The target is a BLUF domain-containing protein from Sphingomonadales.

Target sequence: MISQYVYISTAQGLSRDQVQAILDSCARNNVEHGVTGLLLYNGRNFLQLLEGDKVAVDQLMTIIEKDPRHAGLAILHKGEVDARVCPDWAMKWIAISDAFDLRQERLEEDLPKAVDPAIHKIVMNFAMLN

Starting binder: SRRKLLKLIEYLEEKKEEYKRAGDYDRAADMFILVTKLEAVKVAVGKGKEETRMYLDFLEKAAKDAPKNIREKVKKIIEEYRKELQ

Predicted complex (target, then binder):
């Protein structure tokens, strides 16, 4: 069984380099804990999926929730699945298109196809938030 | 409980879109978070008591900083569902 968390955090006004640095940090933490995931950024908030062994993911979520750098953190989904949706990435970054009318189409192309419908709905609603 | 839950989801969806149209994306994000958690509670009721309690806990944390009228409506829903769970 693979445990999954989806959470949102506040990160307004980041430059491209700052987003890359956060992605790199998440990837290092994920490798350390045997966790894989997805990251989206809409200019105001990060939306992240973390998945892995239950103990490892629960421990990582505790660390993230206590980290003072994670302002406004809210857990949106917690669940279990038979297999990872991002098995090959410590953190897969999925860009949200600036072209509003193309966001859904491009996001559908980039999202793993095995994503739970509940998570898919959260991701799509998040991408259309701005 | 279920009817009140659905009405609150509808209300917050409308507030979310209103904030988006006004360009207040921070408040729209707050509504998105609450709607998502309310929908998670709705699904969790059909899955079992442990999952329902978990999502009620998540909802309670998220509502702490919400406007008073929204916070009070959310608290009432949480109380009703917690009574049903024993």
């Amino acid at each position: 069984m693979i445990s999954q968390y989806v959470y949102i955090s506040t990160a307004q006004g980041l430059s491209r380099d700052q987003v890359q640095a956060i992605l790199d940090s998440c990837a290092r933490n994920n490798v350390e804990h045997g966790v894989t995931g997805l990251l989206l950024y809409n200019g105001r908030n990060f939306l992240q999926l973390l998945e892995g062994d239950k103990v490892a993911v629960d421990q990582l979520m505790t660390i993230i929730e206590k980290d003072p750098r994670h302002a406004g953190l809210a857990i949106l989904h917690k669940g279990e699945v038979d297999a990872r949706v991002c098995p090959d990435w410590a953190m897969k970054w999925i860009a949200i298109s600036d072209a509003f009318d193309l966001r859904q189409e491009r996001l559908e192309e980039d999202l793993p196809k095995a994503v739970d419908p509940a998570i898919h709905k959260i991701v799509m609603n998040f991408a259309m938030l701005n | 409980s279920r009817r009140k839950l659905l009405k609150l989801i509808e209300y917050l969806e409308e507030k979310k879109e209103e904030y988006k149209r006004a360009g207040d994306y921070d408040r729209a994000a707050d509504m998105f978070i609450l709607v998502t958690k309310l929908e998670a509670v709705k699904v969790a009721v059909g899955k079992g008591k442990e999952e329902t309690r978990m999502y009620l806990d998540f909802l309670e944390k998220a509502a702490k900083d919400a406007p008073k009228n929204i916070r009070e409506k959310v608290k009432k829903i949480i109380e009703e569902y917690r009574k049903e769970l024993q």

Every structure here is computed rather than measured, and every verdict on binding is a prediction drawn from a modeled interface.

The first design makes the swap D26->W in helix 2 of the binder. It is predicted to be a far worse binder than the parent, meaning the best design so far, here the starting sequence. D26 only grazes target Q12 and R44, and with tryptophan the binder cannot be placed reliably. The large ring may fit poorly at this polar edge, so D26 stays.

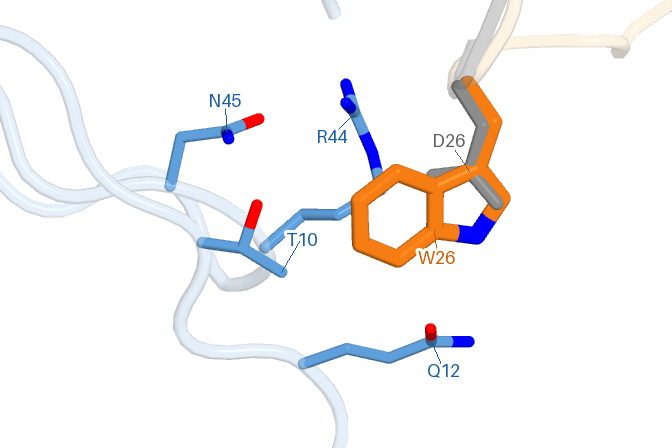
D26->W, with the old side chain in gray, the new one in orange, and target T10, Q12, R44 and N45 in blue. The close-ups each come from a single predicted structure, whose polar contacts are dashed; the text follows the consensus of the predictions, so the two can differ.

The next design pairs I33->V in helix 2 with N69->D in helix 4. The predicted result is a setback. Binder I33 rests against target strand residues I8, A74 and L76, while N69 has no lasting contact. The variant gives no dependable complex. Valine's shorter reach is a plausible cause, but the swaps cannot be separated, and both are dropped.

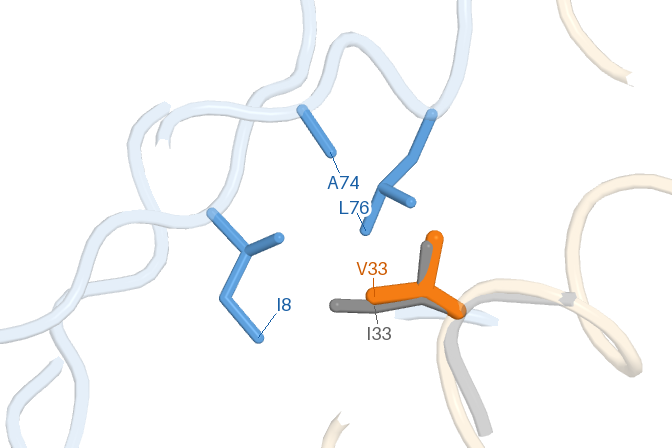
I33->V beside target I8, A74 and L76.

When K20->W, in helix 1, is set against the parent, its computed binding is far inferior. Binder K20 hydrogen-bonds to the backbone of target M128 and lies against L129, at the end of a helix. Exposed carbonyls there should suit a flexible, positively charged donor, which may be why tryptophan yields no convincing binding arrangement. K20 remains.

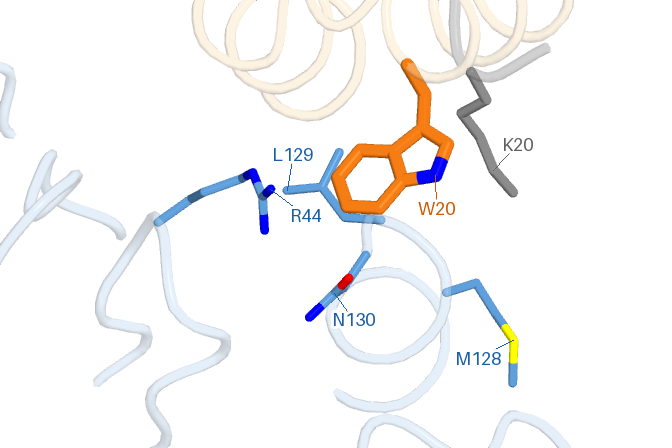
K20->W near target R44, M128, L129 and N130.

A28->G, in helix 2, likely disfavors complex formation. The alanine only brushes target L129, and the variant's position on the target is uncertain, so contacts explain little. Glycine's flexibility could destabilize the helix that supplies most of the interface. The parent keeps A28.

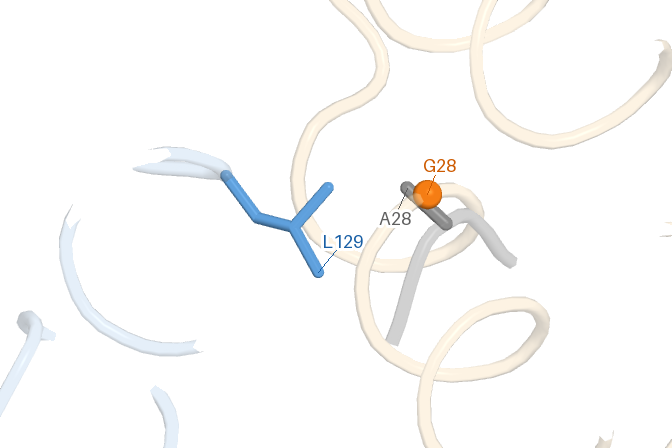
A28->G next to target L129.

After I33->A, the binder is expected to hold the target far more loosely than the parent does. No reliable complex emerges, and a methyl group presumably cannot cover the hydrophobic patch of target I8, A74 and L76 as isoleucine does. Because this swap comes alone, it shows directly that position 33 matters to the prediction. I33 is retained.

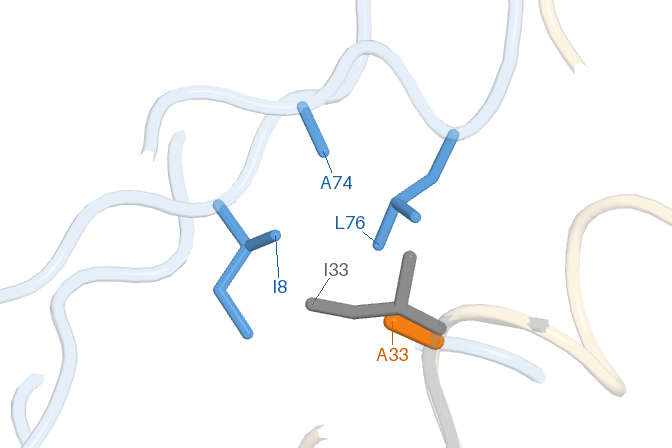
I33->A, laid onto the parent's pose, with target I8, A74 and L76.

Combining K20->W with I33->M gives a far worse predicted binder than the parent. This design alters the residues facing both target M128 and L129 and the patch around target I8, and it finds no settled placement. K20->W was already very damaging alone, so little can be learned about methionine. Neither swap is kept.

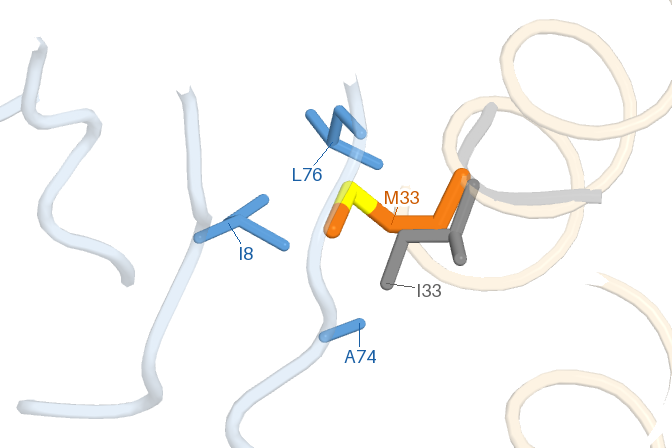
I33->M, superimposed on the parent's pose, with target I8, A74 and L76.

For A29->K, in helix 2, the prediction is an improvement. Alanine makes only glancing contact with target N45 and L129. Lysine lies along target I8 and hydrogen-bonds to T10 and to the backbone of loop residue G72. Both parts of the side chain seem useful: the carbon chain covers a nonpolar surface, and the amino group reaches acceptors beyond it. This design becomes the parent.

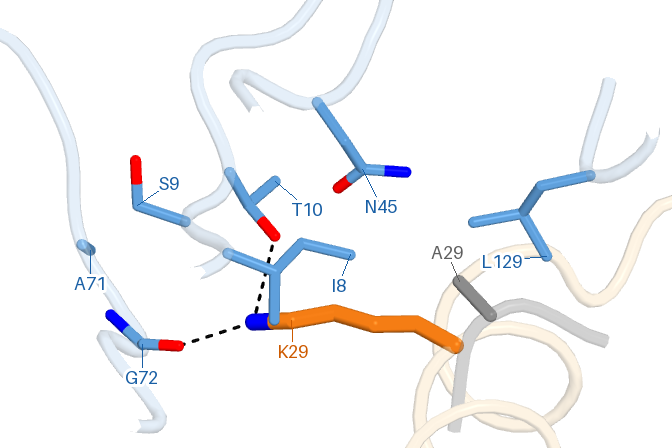
A29->K among target I8, T10, N45, G72 and L129.

K20->W is now compared with the parent carrying K29, and its modeled binding is inferior. This time the contacts can be read: tryptophan leans on target R44, L129 and N130, but lysine's hydrogen bond to the M128 backbone is gone. The added packing apparently does not repay that loss, in keeping with the earlier tryptophan designs. K20 stays.

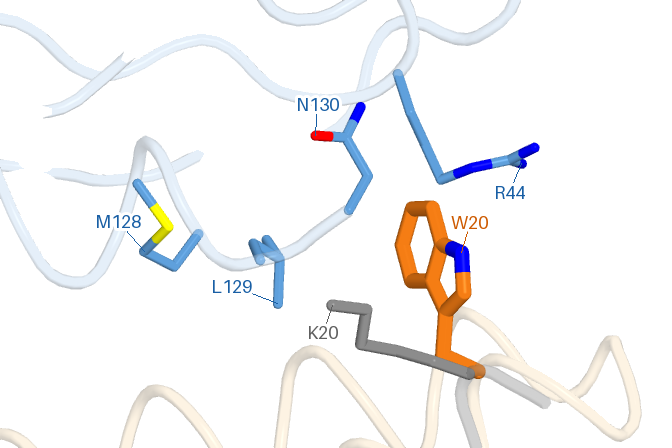
K20->W with target R44, M128, L129 and N130.

D26->Q and F32->D, together in helix 2, likely disfavor complex formation strongly. Binder D26 has no persistent contact in this parent, whereas F32 nestles between target strand residues I8 and L76 and helix residues N125, F126 and L129. The variant has no trustworthy bound structure. Putting a charge into that largely hydrophobic pocket is the likelier cause, although neither swap is tested alone. Both are discarded.

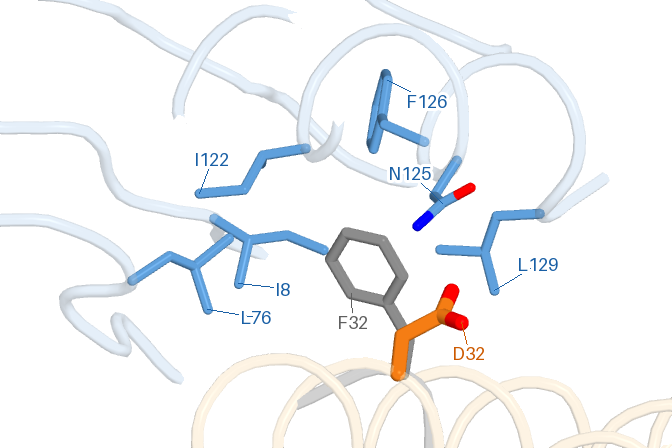
F32->D, laid onto the parent's pose, among target I8, L76, I122, N125, F126 and L129.

With K29->Q, the binder is predicted to grip the target more loosely than the parent does. Glutamine hydrogen-bonds to target N42 and N45 and touches N45 and L129, giving up lysine's contacts with I8, T10 and G72. Hydrogen bonds are not interchangeable, and the shorter, neutral side chain seems to settle for less useful partners. K29 is kept.

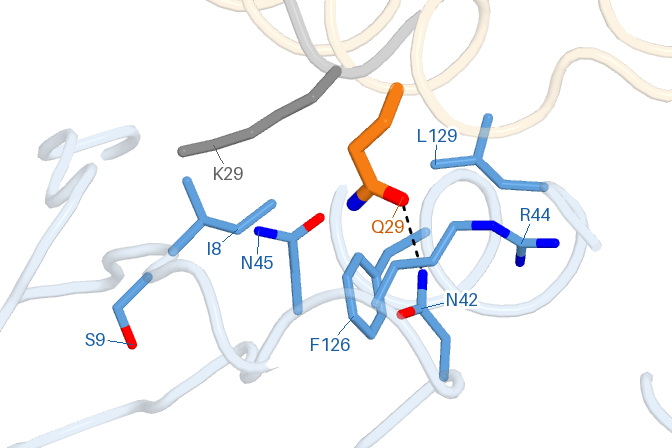
K29->Q near target I8, N42, N45 and L129.

The A40->Q design, changed farther along helix 2, is computed to be a better binder than the parent. Alanine makes no consistent contact, while glutamine hydrogen-bonds to the backbone of target L76. Its length probably lets the amide reach a backbone group left available on that strand. Q40 is carried forward in the new parent.

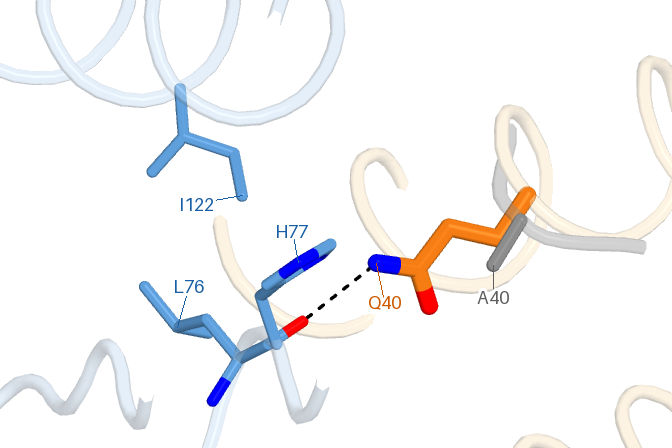
A40->Q beside target L76, H77 and I122.

The forecast for T36->W, in the middle of helix 2, is a large setback. Threonine fits against target L76 and I122, where strand meets helix. With tryptophan no dependable complex forms in the model, which suggests that the space is too tight for its rings. Hydrophobic neighbors do not guarantee room for a bigger residue, and T36 stays.

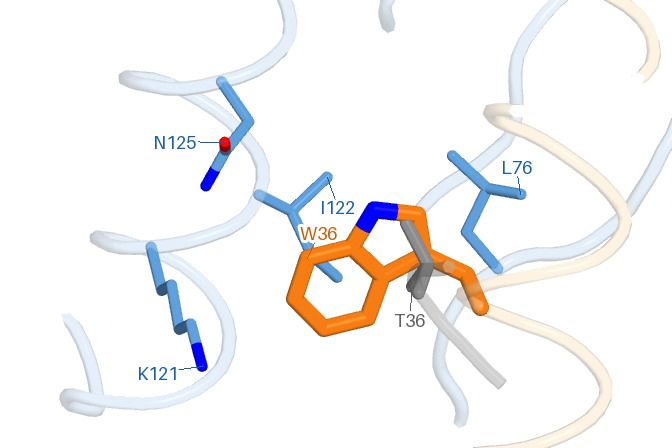
T36->W among target L76, K121, I122 and N125.

A design with both A28->M and K29->R is weighed against the parent, and its predicted binding is inferior. Methionine sits more fully on target L129 than alanine did. Arginine keeps the contact with target I8 and the bond to the G72 backbone, but loses lysine's contact with S9 and bond to T10. Elsewhere, binder K16 leaves target L129, and binder K20 loses its bonds to the backbone of target M128 and L129. Either swap could be responsible, and neither is adopted.

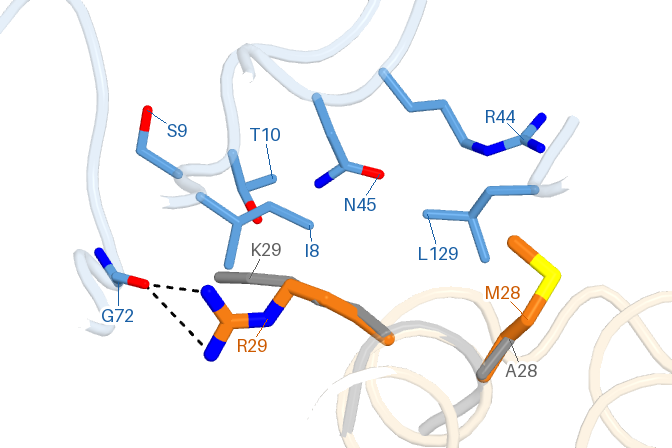
A28->M and K29->R with target I8, S9, T10, G72 and L129.

D65->R, in helix 3 of the binder, likely works against complex formation. Neither aspartate nor arginine touches the target steadily, so the contacts do not explain the result. The parent is unchanged.

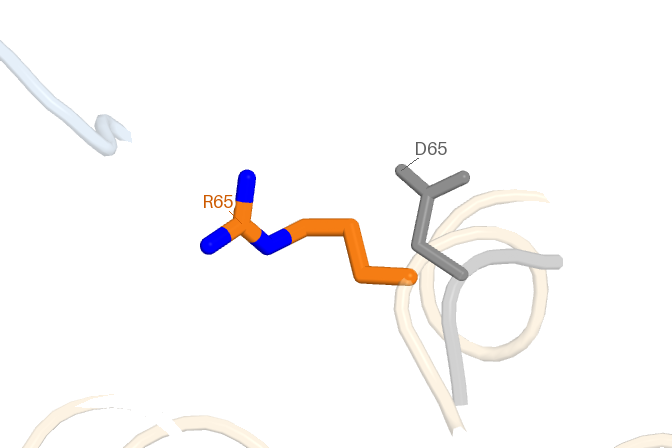
D65->R, with no target residue close enough to be drawn.

After M54->K and D65->R together, both in helix 3, the binder is expected to hold the target more tightly than the parent does. Although M54 touched target K78 in the starting design, neither position has a steady contact in this parent or the variant, leaving the gain unexplained. Since D65->R alone was unfavorable, the comparison points to M54->K, at least in the presence of R65. Both swaps pass into the new parent.

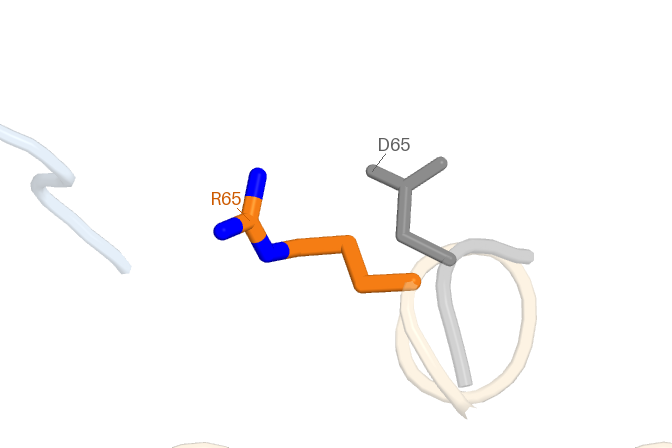
D65->R in close-up, with no target residue near enough to show.

The K37->L design, changed in helix 2, is a better predicted binder than the parent. Lysine's hydrogen bond to the backbone of target I75 gives way to leucine packing against L76, which binder F32 no longer touches. Other contacts appear: binder K29 meets target N45, binder Q40 hydrogen-bonds to target H77, and binder K54 bonds to the backbone of target K78. Leucine seems to suit this nonpolar surface, and some of the gain may come from the interface resettling around it. L37 is kept.

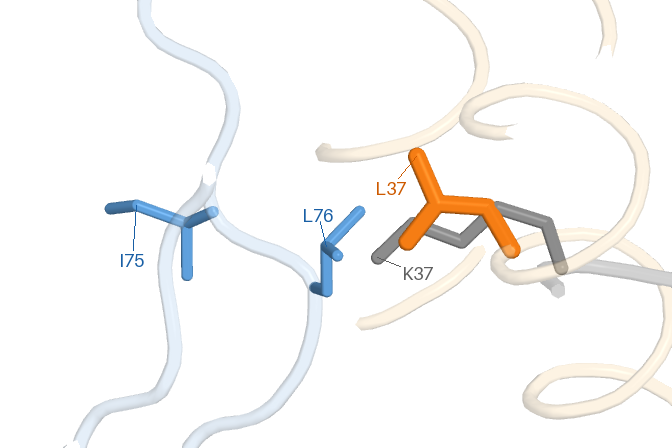
K37->L beside target I75 and L76.

That design is the best overall. It carries A29->K, K37->L, A40->Q, M54->K and D65->R, its interface is modeled with confidence, and it is predicted to bind far better than the starting sequence.

Final binder: SRRKLLKLIEYLEEKKEEYKRAGDYDRAKDMFILVTLLEQVKVAVGKGKEETRKYLDFLEKAAKRAPKNIREKVKKIIEEYRKELQ

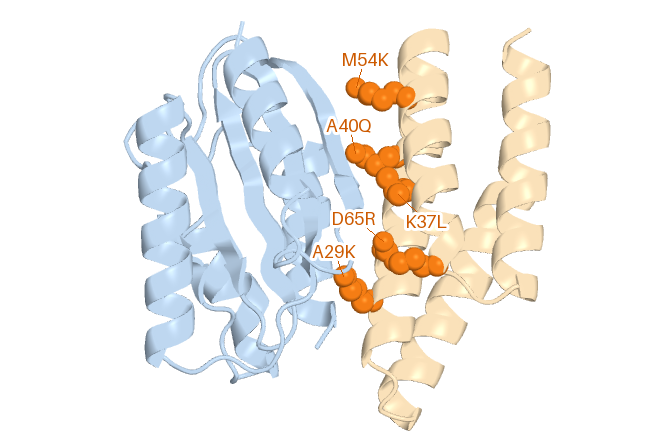
The whole final complex, with the target in pale blue, the binder in pale orange and the side chains that differ from the start as orange spheres.

For this target, the predictions favor a hydrophobic center on binder helix 2. Aromatic F32 sits among target I8, N125, F126 and L129, while branched I33 covers target I8, A74 and L76. Compact T36 fits against target L76 and I122, and L37 adds nonpolar contact with that same L76.

Around this center they favor long polar side chains, often bonding to the target's backbone. Binder K20 reaches target M128 and L129, K29 reaches target T10 and G72, and Q40 reaches target L76 and H77. From helix 3, K54 and Y55 bond to the backbone of target K78, while F58 covers target I75 and K78. Binder Y25 rests on target R44, and salt bridges join binder E39 to target K121 and binder K61 to target E65. The roles of Y25, E39, Y55, F58 and K61 rest on the modeled structure alone, since none is swapped.

The predictions argue against tryptophan at binder positions 20, 26 and 36, glycine at 28, a smaller residue at 33 and glutamine in place of K29. Less certainly, because the evidence comes from paired swaps, they also discourage aspartate at 32 and the combination of methionine at 28 with arginine at 29.